The target was the HI0074 family nucleotidyltransferase substrate binding protein from Sulfurivirga.

Target sequence: MTDYSKLARALIHLRAQYDNWRTLPESTPALIREAVQESVIHRFETAWDALWKGLKRYLQDEVGLAEVPNGPNPILRLANENQLLPSSIDEWLYYARLRVQTAHDYSEQKAQEALEAMARFIADAEKLFSVLTGTTPDAYSPTR

Starting minibinder sequence: MLEELKKELKKLSPDEQRFVASVLGNFYYESAPYYGDEDVIASPKGKALKALVDDYLEENGIAAEEILSDEALEEYRRRR

Folding the sequences together gives this model.
């Protein structure tokens, strides 16, 4: 049985930290604001990694595919072929590119690009979570 | 970096300091149990920000349960 508890927690934490960043006091000093921005990016990286790996397990276990690739882009394309994605494949490949940018070519400019897309990613990720589990991250809880 | 962060934090009102400390503390203490994320905590910045939260609590006599989530509090207590 596939356990989505880690993915659920990652999505809960990402949304919470994104909301915290958006609501930081106006007077928050730059060093602290930057640290909170970086924490949102870290939560995105964690949520992304858990999400595509959870999607891989779903393709194996629930769709029952004998062989699934090991990498985010091929998994996303396979999920698209199986009509699992809640939005266009182009959007999901874009999120994958954002994840690569945060890991390998980290810069303030690339961090800002990810933050600008963050609300859209969170909404799409929660919809995909519902496709995989039938519920929301909050309702999934570790007791399930 | 810690002393500079303390100066910056003290520029905020007490309520703002409490909110910022809560946001940072919850992030850093929640990360280890769920993400295996020693790189986040072990970096010089991460260590300084975690120390900033720890010092904030100690210097102001604030109990960790006042600002940390249950998840973060469990990790906070484990490390003590």
């Amino acid at each position: 049985m596939t356990d989505y508890s880690k993915l659920a927690r990652a999505l809960i934490h990402l949304r919470a930290q994104y909301d915290n960043w958006r609501t930081l006091p106006e007077s928050t000093p730059a060093l602290i604001r930057e640290a909170v921005q970086e924490s949102v990016i870290h939560r995105f990286e964690t949520a992304w990694d858990a999400l595509w790996k959870g999607l891989k397990r779903y393709l194996q276990d629930e769709v029952g595919l004998a062989e699934v690739p090991n990498g985010p882009n091929p998994i996303l394309r396979l999920a698209n072929e199986n009509q699992l994605l809640p939005s266009s494949i182009d959007e999901w490949l874009y999120y994958a590119r954002l994840r690569v940018q945060t890991a390998h070519d980290y810069s303030e400019q690339k961090a800002q690009e990810a933050l600008e897309a963050m609300a859209r990613f969170i909404a799409d990720a929660e919809k995909l979570f519902s496709v995989l589990t039938g519920t929301t991250p909050d309702a999934y809880s570790p007791t399930r | 970096m810690l002393e500079e962060l303390k100066k910056e934090l003290k520029k905020l009102s007490p309520d703002e300091q409490r909110f910022v400390a809560s946001v940072l503390g919850n992030f850093y203490y929640e990360s280890a149990p769920y993400y295996g994320d020693e790189d986040v905590i072990a970096s010089p910045k991460g260590k300084a920000l975690k120390a900033l939260v720890d010092d904030y609590l100690e210097e102001n006599g604030i109990a960790a349960e006042e600002i940390l989530s249950d998840e973060a509090l469990e990790e906070y207590r484990r490390r003590r």

All structures and effects on binding were computational predictions, not measurements.

## Variant 1: E4F/Y35F

When E4F/Y35F was put into the binder, predicted affinity held roughly steady. F4 packed against target L31, which the glutamate had only grazed. F35 lost the tyrosine's hydrogen bond to target H13 and its contact with target R43, and binder F27 lost a backbone hydrogen bond to that arginine. Gains and losses may have cancelled. The starting design remained the template, the best design so far and the basis for the next variant.

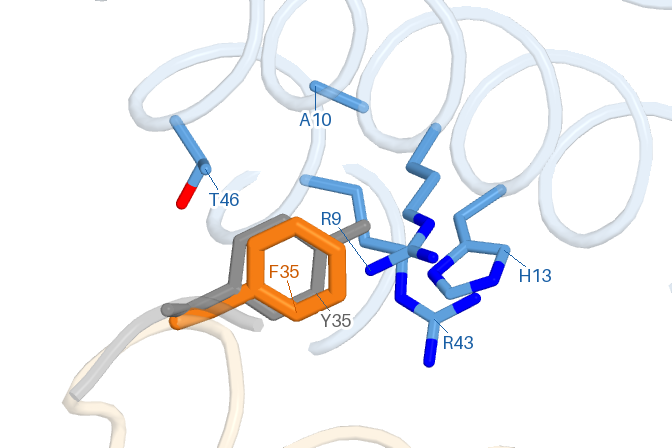
Y35F near target H13, R43 and T46, with the old side chain gray, the new one orange and target residues blue. The close-ups each come from a single predicted structure, whose polar contacts are dashed; the text follows the consensus of the predictions, so the two can differ.

## Variant 2: L12M/Y35F

Benchmarked against the template, L12M/Y35F ranked higher for predicted binding. Binder L12 had touched S27 and P29 in a target loop, whereas the more flexible methionine lay against P25, T28 and P29. Binder residue 35 exchanged target A10, H13, R43 and T46 for H42. The contrast with variant 1 hinted at a benefit from methionine, but neither mutation was tested alone. Both were carried forward.

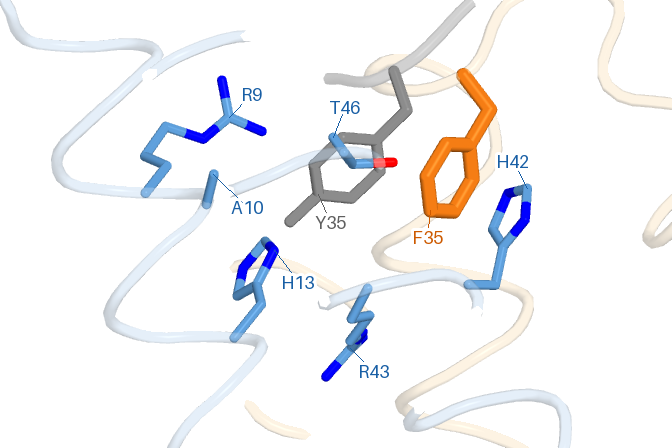
Y35F with target H13, H42, R43 and T46.

## Variant 3: M12H/F27H

The binder was changed by M12H/F27H, and a large impairment of predicted binding followed. M12 had packed against target P25, T28 and P29, and F27 against target S39, H42 and R43. The variant could not be placed reliably, so its contacts were unknown. Polar histidine may have replaced hydrophobic packing poorly at either site. The template was kept.

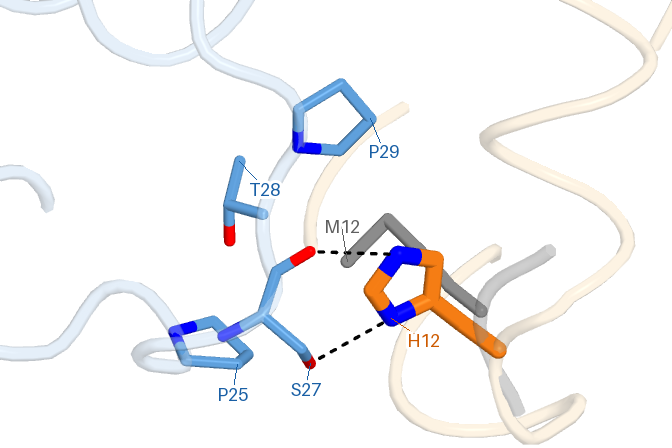
M12H with target P25, S27, T28 and P29.

## Variant 4: E30Y

The computed verdict on E30Y was essentially neutral, and the template stood. Tyrosine kept the contact with target H13 but could not reproduce glutamate's salt bridge to target R43. Binder F35 gained contacts with target A10 and H13, possibly compensating, while binder Y34 left target T46.

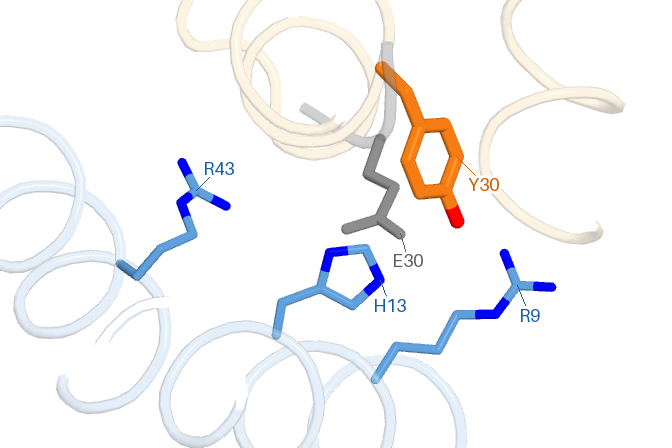
E30Y with target R9, H13 and R43.

## Variant 5: E16Q/F27I

E16Q/F27I was judged a loss for predicted binding and was dropped. Q16 still touched target P25 but lacked the hydrogen bond to target S27. The smaller, branched I27 retained target S39 while trading H42 and R43 for Q17 and V36. This variant alone could not separate the two effects.

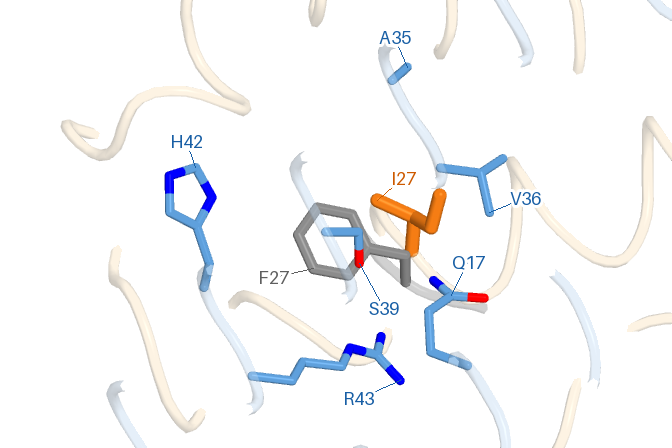
F27I with target Q17, V36, S39, H42 and R43.

## Variant 6: E71R

After E71R, predicted affinity was far lower. Binder E71, in the fifth helix, had formed a salt bridge with target R9 and a hydrogen bond with target H13. Arginine found no stable partner, and binder F27, E30 and K45 also lost contacts. A positive charge near target R9 plausibly turned attraction into repulsion. Glutamate was retained.

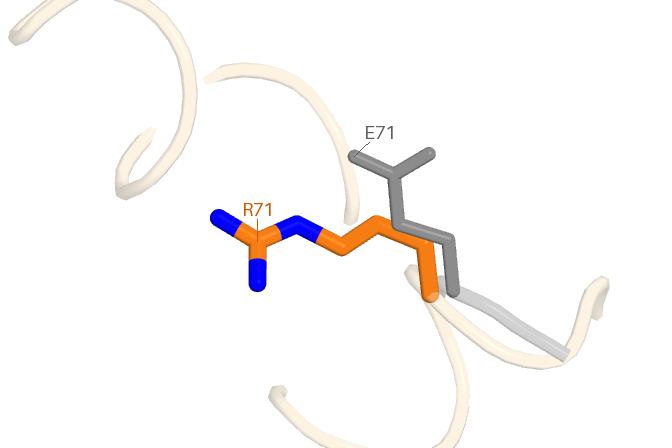
E71R, with the old binder laid onto the new pose and no target residue close enough to draw.

## Variant 7: E71V

With E71V in the binder, predicted affinity fell, and the template was unchanged. Valine made no lasting contact with target R9 or H13, and binder Y34 lost target T46. The milder penalty than with arginine suggested that removing the carboxylate was costly and reversing the charge added to the cost.

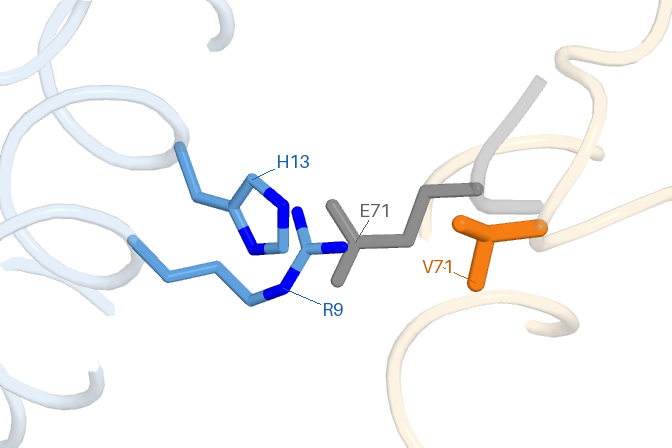
E71V with target R9 and H13.

## Variant 8: L5Y

Compared with the template, L5Y ranked higher for modelled binding and was carried forward. Both side chains packed against target L31 from the binder's first helix. Elsewhere, binder E8 gained target L31 and binder L24 gained target A35 and V36, although binder F19, Y34 and K45 lost contacts. The larger ring may have seated the binder better on this hydrophobic patch.

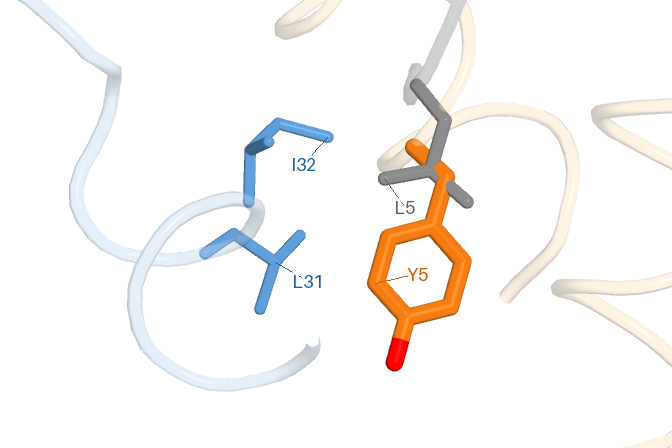
L5Y with target L31 and I32.

## Variant 9: L24F/F27I

Changing the binder by L24F/F27I severely impaired predicted binding. F24 added target I32 to leucine's contacts with A35 and V36. I27 reached target Q17 and R43, with a backbone hydrogen bond to the latter, but gave up S39 and H42. Binder F19 and V23 also lost contacts, suggesting that the reshaped second helix fitted less well. Neither mutation was kept.

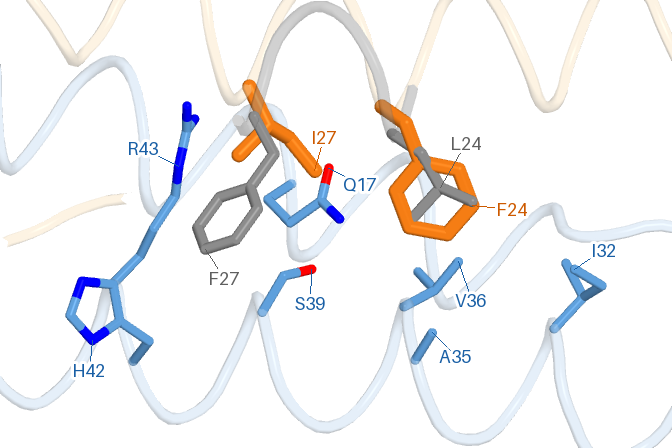
L24F/F27I with target I32, A35, V36, S39, H42 and R43.

## Variant 10: Y5E

Y5E was assessed as strongly detrimental to predicted binding and was discarded. Glutamate touched target P29 and I32 as well as tyrosine's partner, L31. However, binder E8, M12 and V20 lost target L31, P29 and I32, respectively. Burying a charge among these nonpolar residues probably cost more than the new contacts returned.

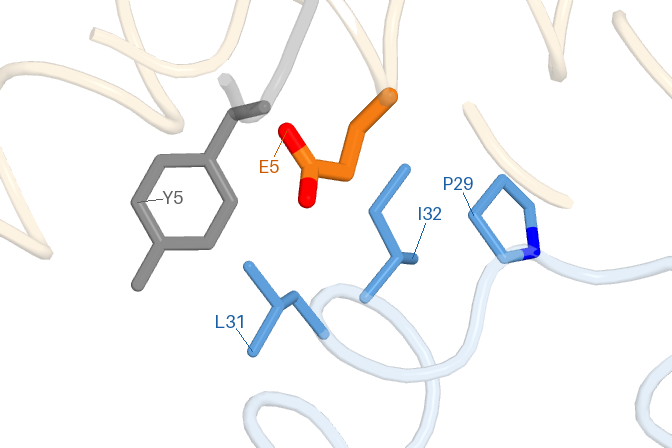
Y5E with target P29, L31 and I32.

## Variant 11: E8W

E8W counted as a heavy loss for predicted binding, so the template stood. Binder E8 had rested against target P29, L31 and I32. Tryptophan may have been too bulky there, but the modelled complex was too uncertain for contacts to explain the result.

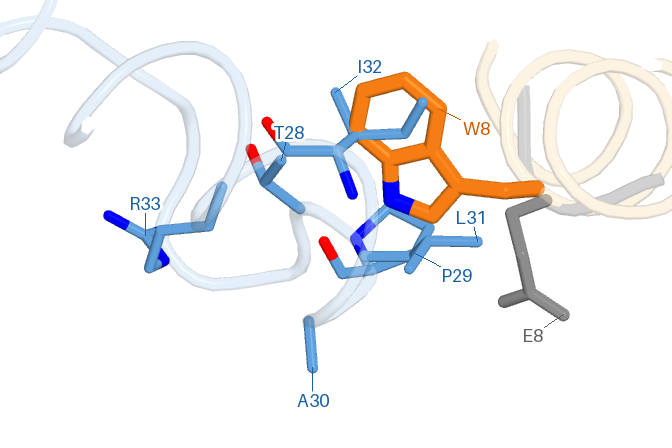
E8W laid onto the earlier design's pose, with target P29, L31, I32 and their neighbours.

## Variant 12: Y34W

After Y34W, expected affinity was about the same. In this binder loop, tryptophan kept tyrosine's contact with target R9 and added target K6. Binder S31 gained a hydrogen bond to target R43, while binder F19 lost target T23. The larger ring apparently offered little against these flexible side chains and was not adopted.

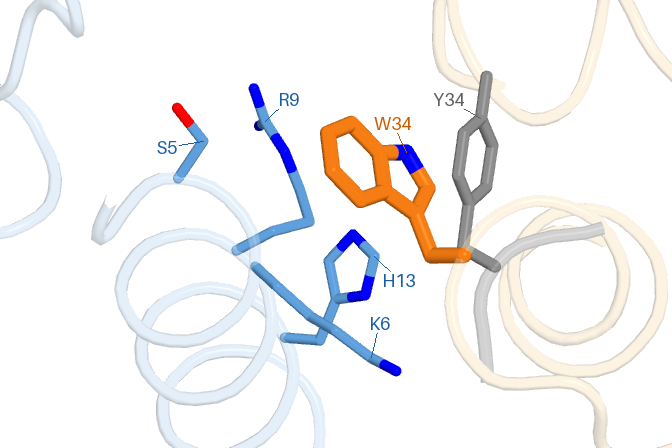
Y34W with target S5, K6, R9 and H13.

## Variant 13: K45F

When K45F was introduced, predicted affinity rose. In the binder's fourth helix, lysine's salt bridge to target E38 gave way to packing against target A35 and E38. Binder Y5 also reached target A35, suggesting better burial of the hydrophobic patch. Binder S31 gained a hydrogen bond to target R43, binder E30 traded its salt bridge there for a backbone hydrogen bond with target R9, and binder F35 left target A10 and H13. This variant became the template.

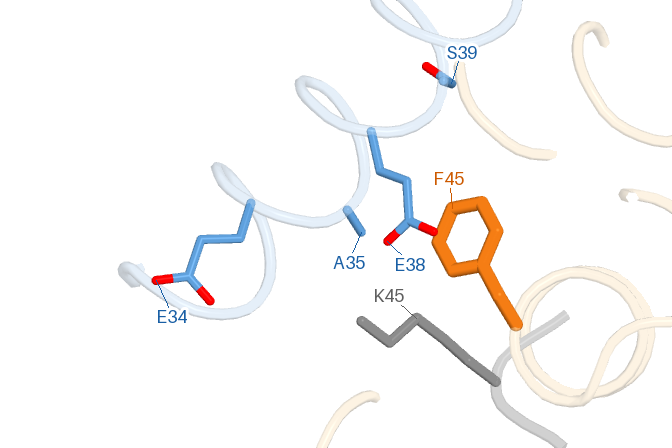
K45F with target E34, A35, E38 and S39.

## Variant 14: Y34D

Set against the template, Y34D ranked about equally for predicted binding and was not carried forward. Ring packing against target R9 was replaced by a backbone hydrogen bond with target K6. Target R9 instead packed with binder F35 and formed a salt bridge with binder D37, which may have offset the loss.

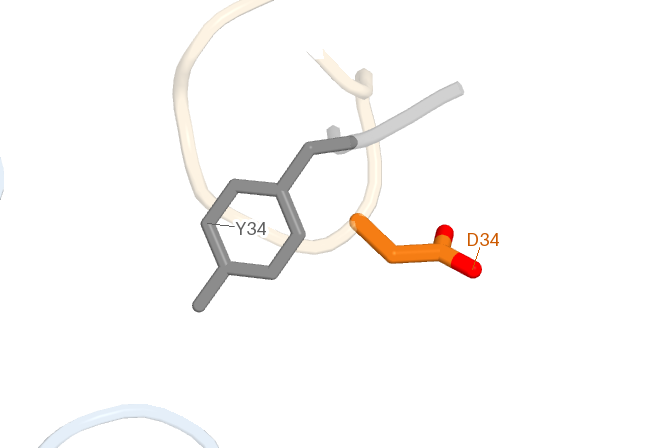
Y34D, with the old binder laid onto the new pose and no target residue near enough to show.

## Variant 15: E16Q

The binder was changed by E16Q, with little net effect on predicted binding, and the template was kept. Glutamine preserved the contact with target P25 but lost the hydrogen bond to target S27. That bond therefore appeared dispensable, pointing to F27I as the likelier liability in variant 5, although the templates differed.

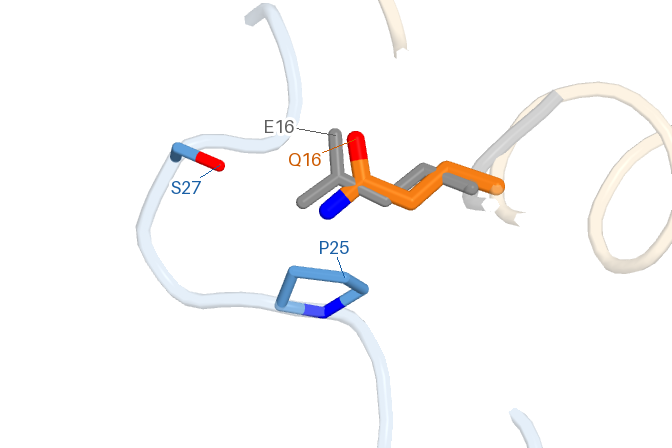
E16Q with target P25 and S27.

## Variant 16: L24Y

The computed verdict on L24Y was strongly detrimental. Tyrosine maintained leucine's packing against target A35 and V36 and added a hydrogen bond to the backbone of target I32. Despite other new contacts, binder F19 lost target N20, and binder F27 lost target H42 and its backbone hydrogen bond with target R43. An aromatic ring here may have displaced the second helix, consistent with variant 9. Leucine was retained.

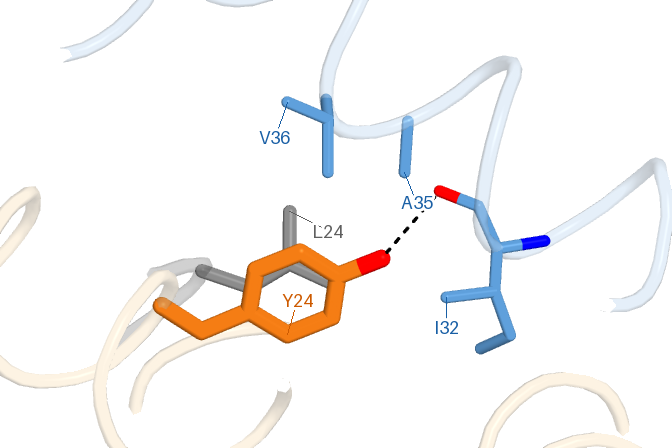
L24Y with target I32, A35 and V36.

## Variant 17: F27M

F27M was judged a large loss for predicted binding and was dropped. Methionine kept target S39 but shifted from H42 and R43 to A35 and V36, forfeiting the backbone hydrogen bond. Binder Y5 and E8 also lost contacts. Together with the histidine and isoleucine variants, this suggested that the site needed phenylalanine's large, flat, nonpolar ring.

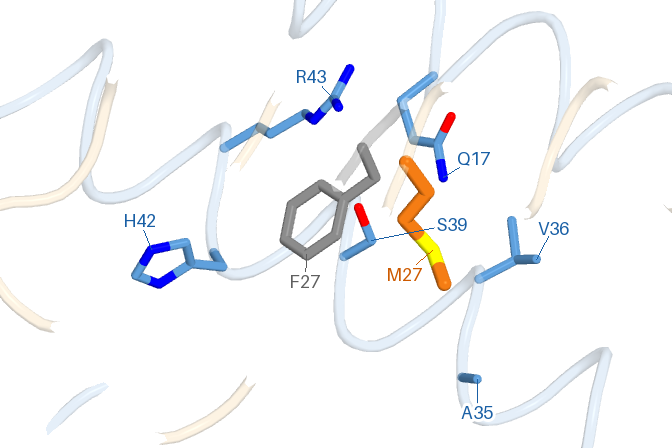
F27M with target A35, V36, S39, H42 and R43.

## Final design

The best design was variant 13, carrying L5Y/L12M/Y35F/K45F. It ranked far above the start for predicted binding, with a confidently modelled interface.

Final sequence: MLEEYKKELKKMSPDEQRFVASVLGNFYYESAPYFGDEDVIASPFGKALKALVDDYLEENGIAAEEILSDEALEEYRRRR

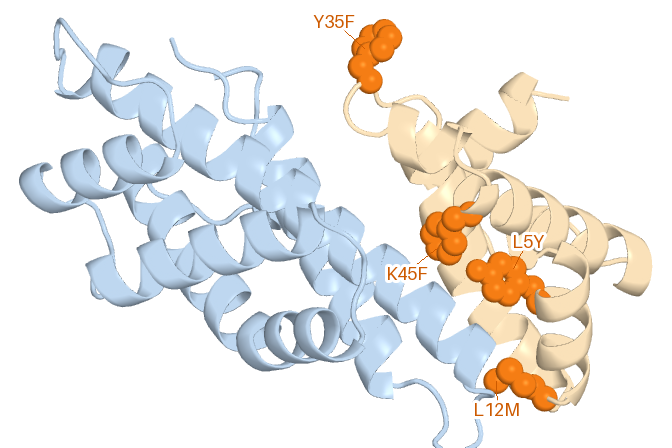
The final complex, with the target pale blue, the binder pale orange and side chains that differ from the start as orange spheres.

## What the predictions favored

The predictions favored covering the target's hydrophobic patch of L31, I32, A35 and V36 with aromatic residues at binder positions 5 and 45 and aliphatic ones at 20, 23 and 24. They also favored binder F27 against target S39, H42 and R43, and an acidic residue at binder position 71 facing target R9 and H13. Binder M12 suited the target loop at T28 and P29, although its benefit was seen only together with Y35F. Binder positions 16, 30 and 34 tolerated the substitutions tried.

The binder changes to avoid, by these predictions, were a negative charge at position 5, tryptophan at 8, aromatic bulk at 24, replacement of F27, and removal or reversal of the charge at 71.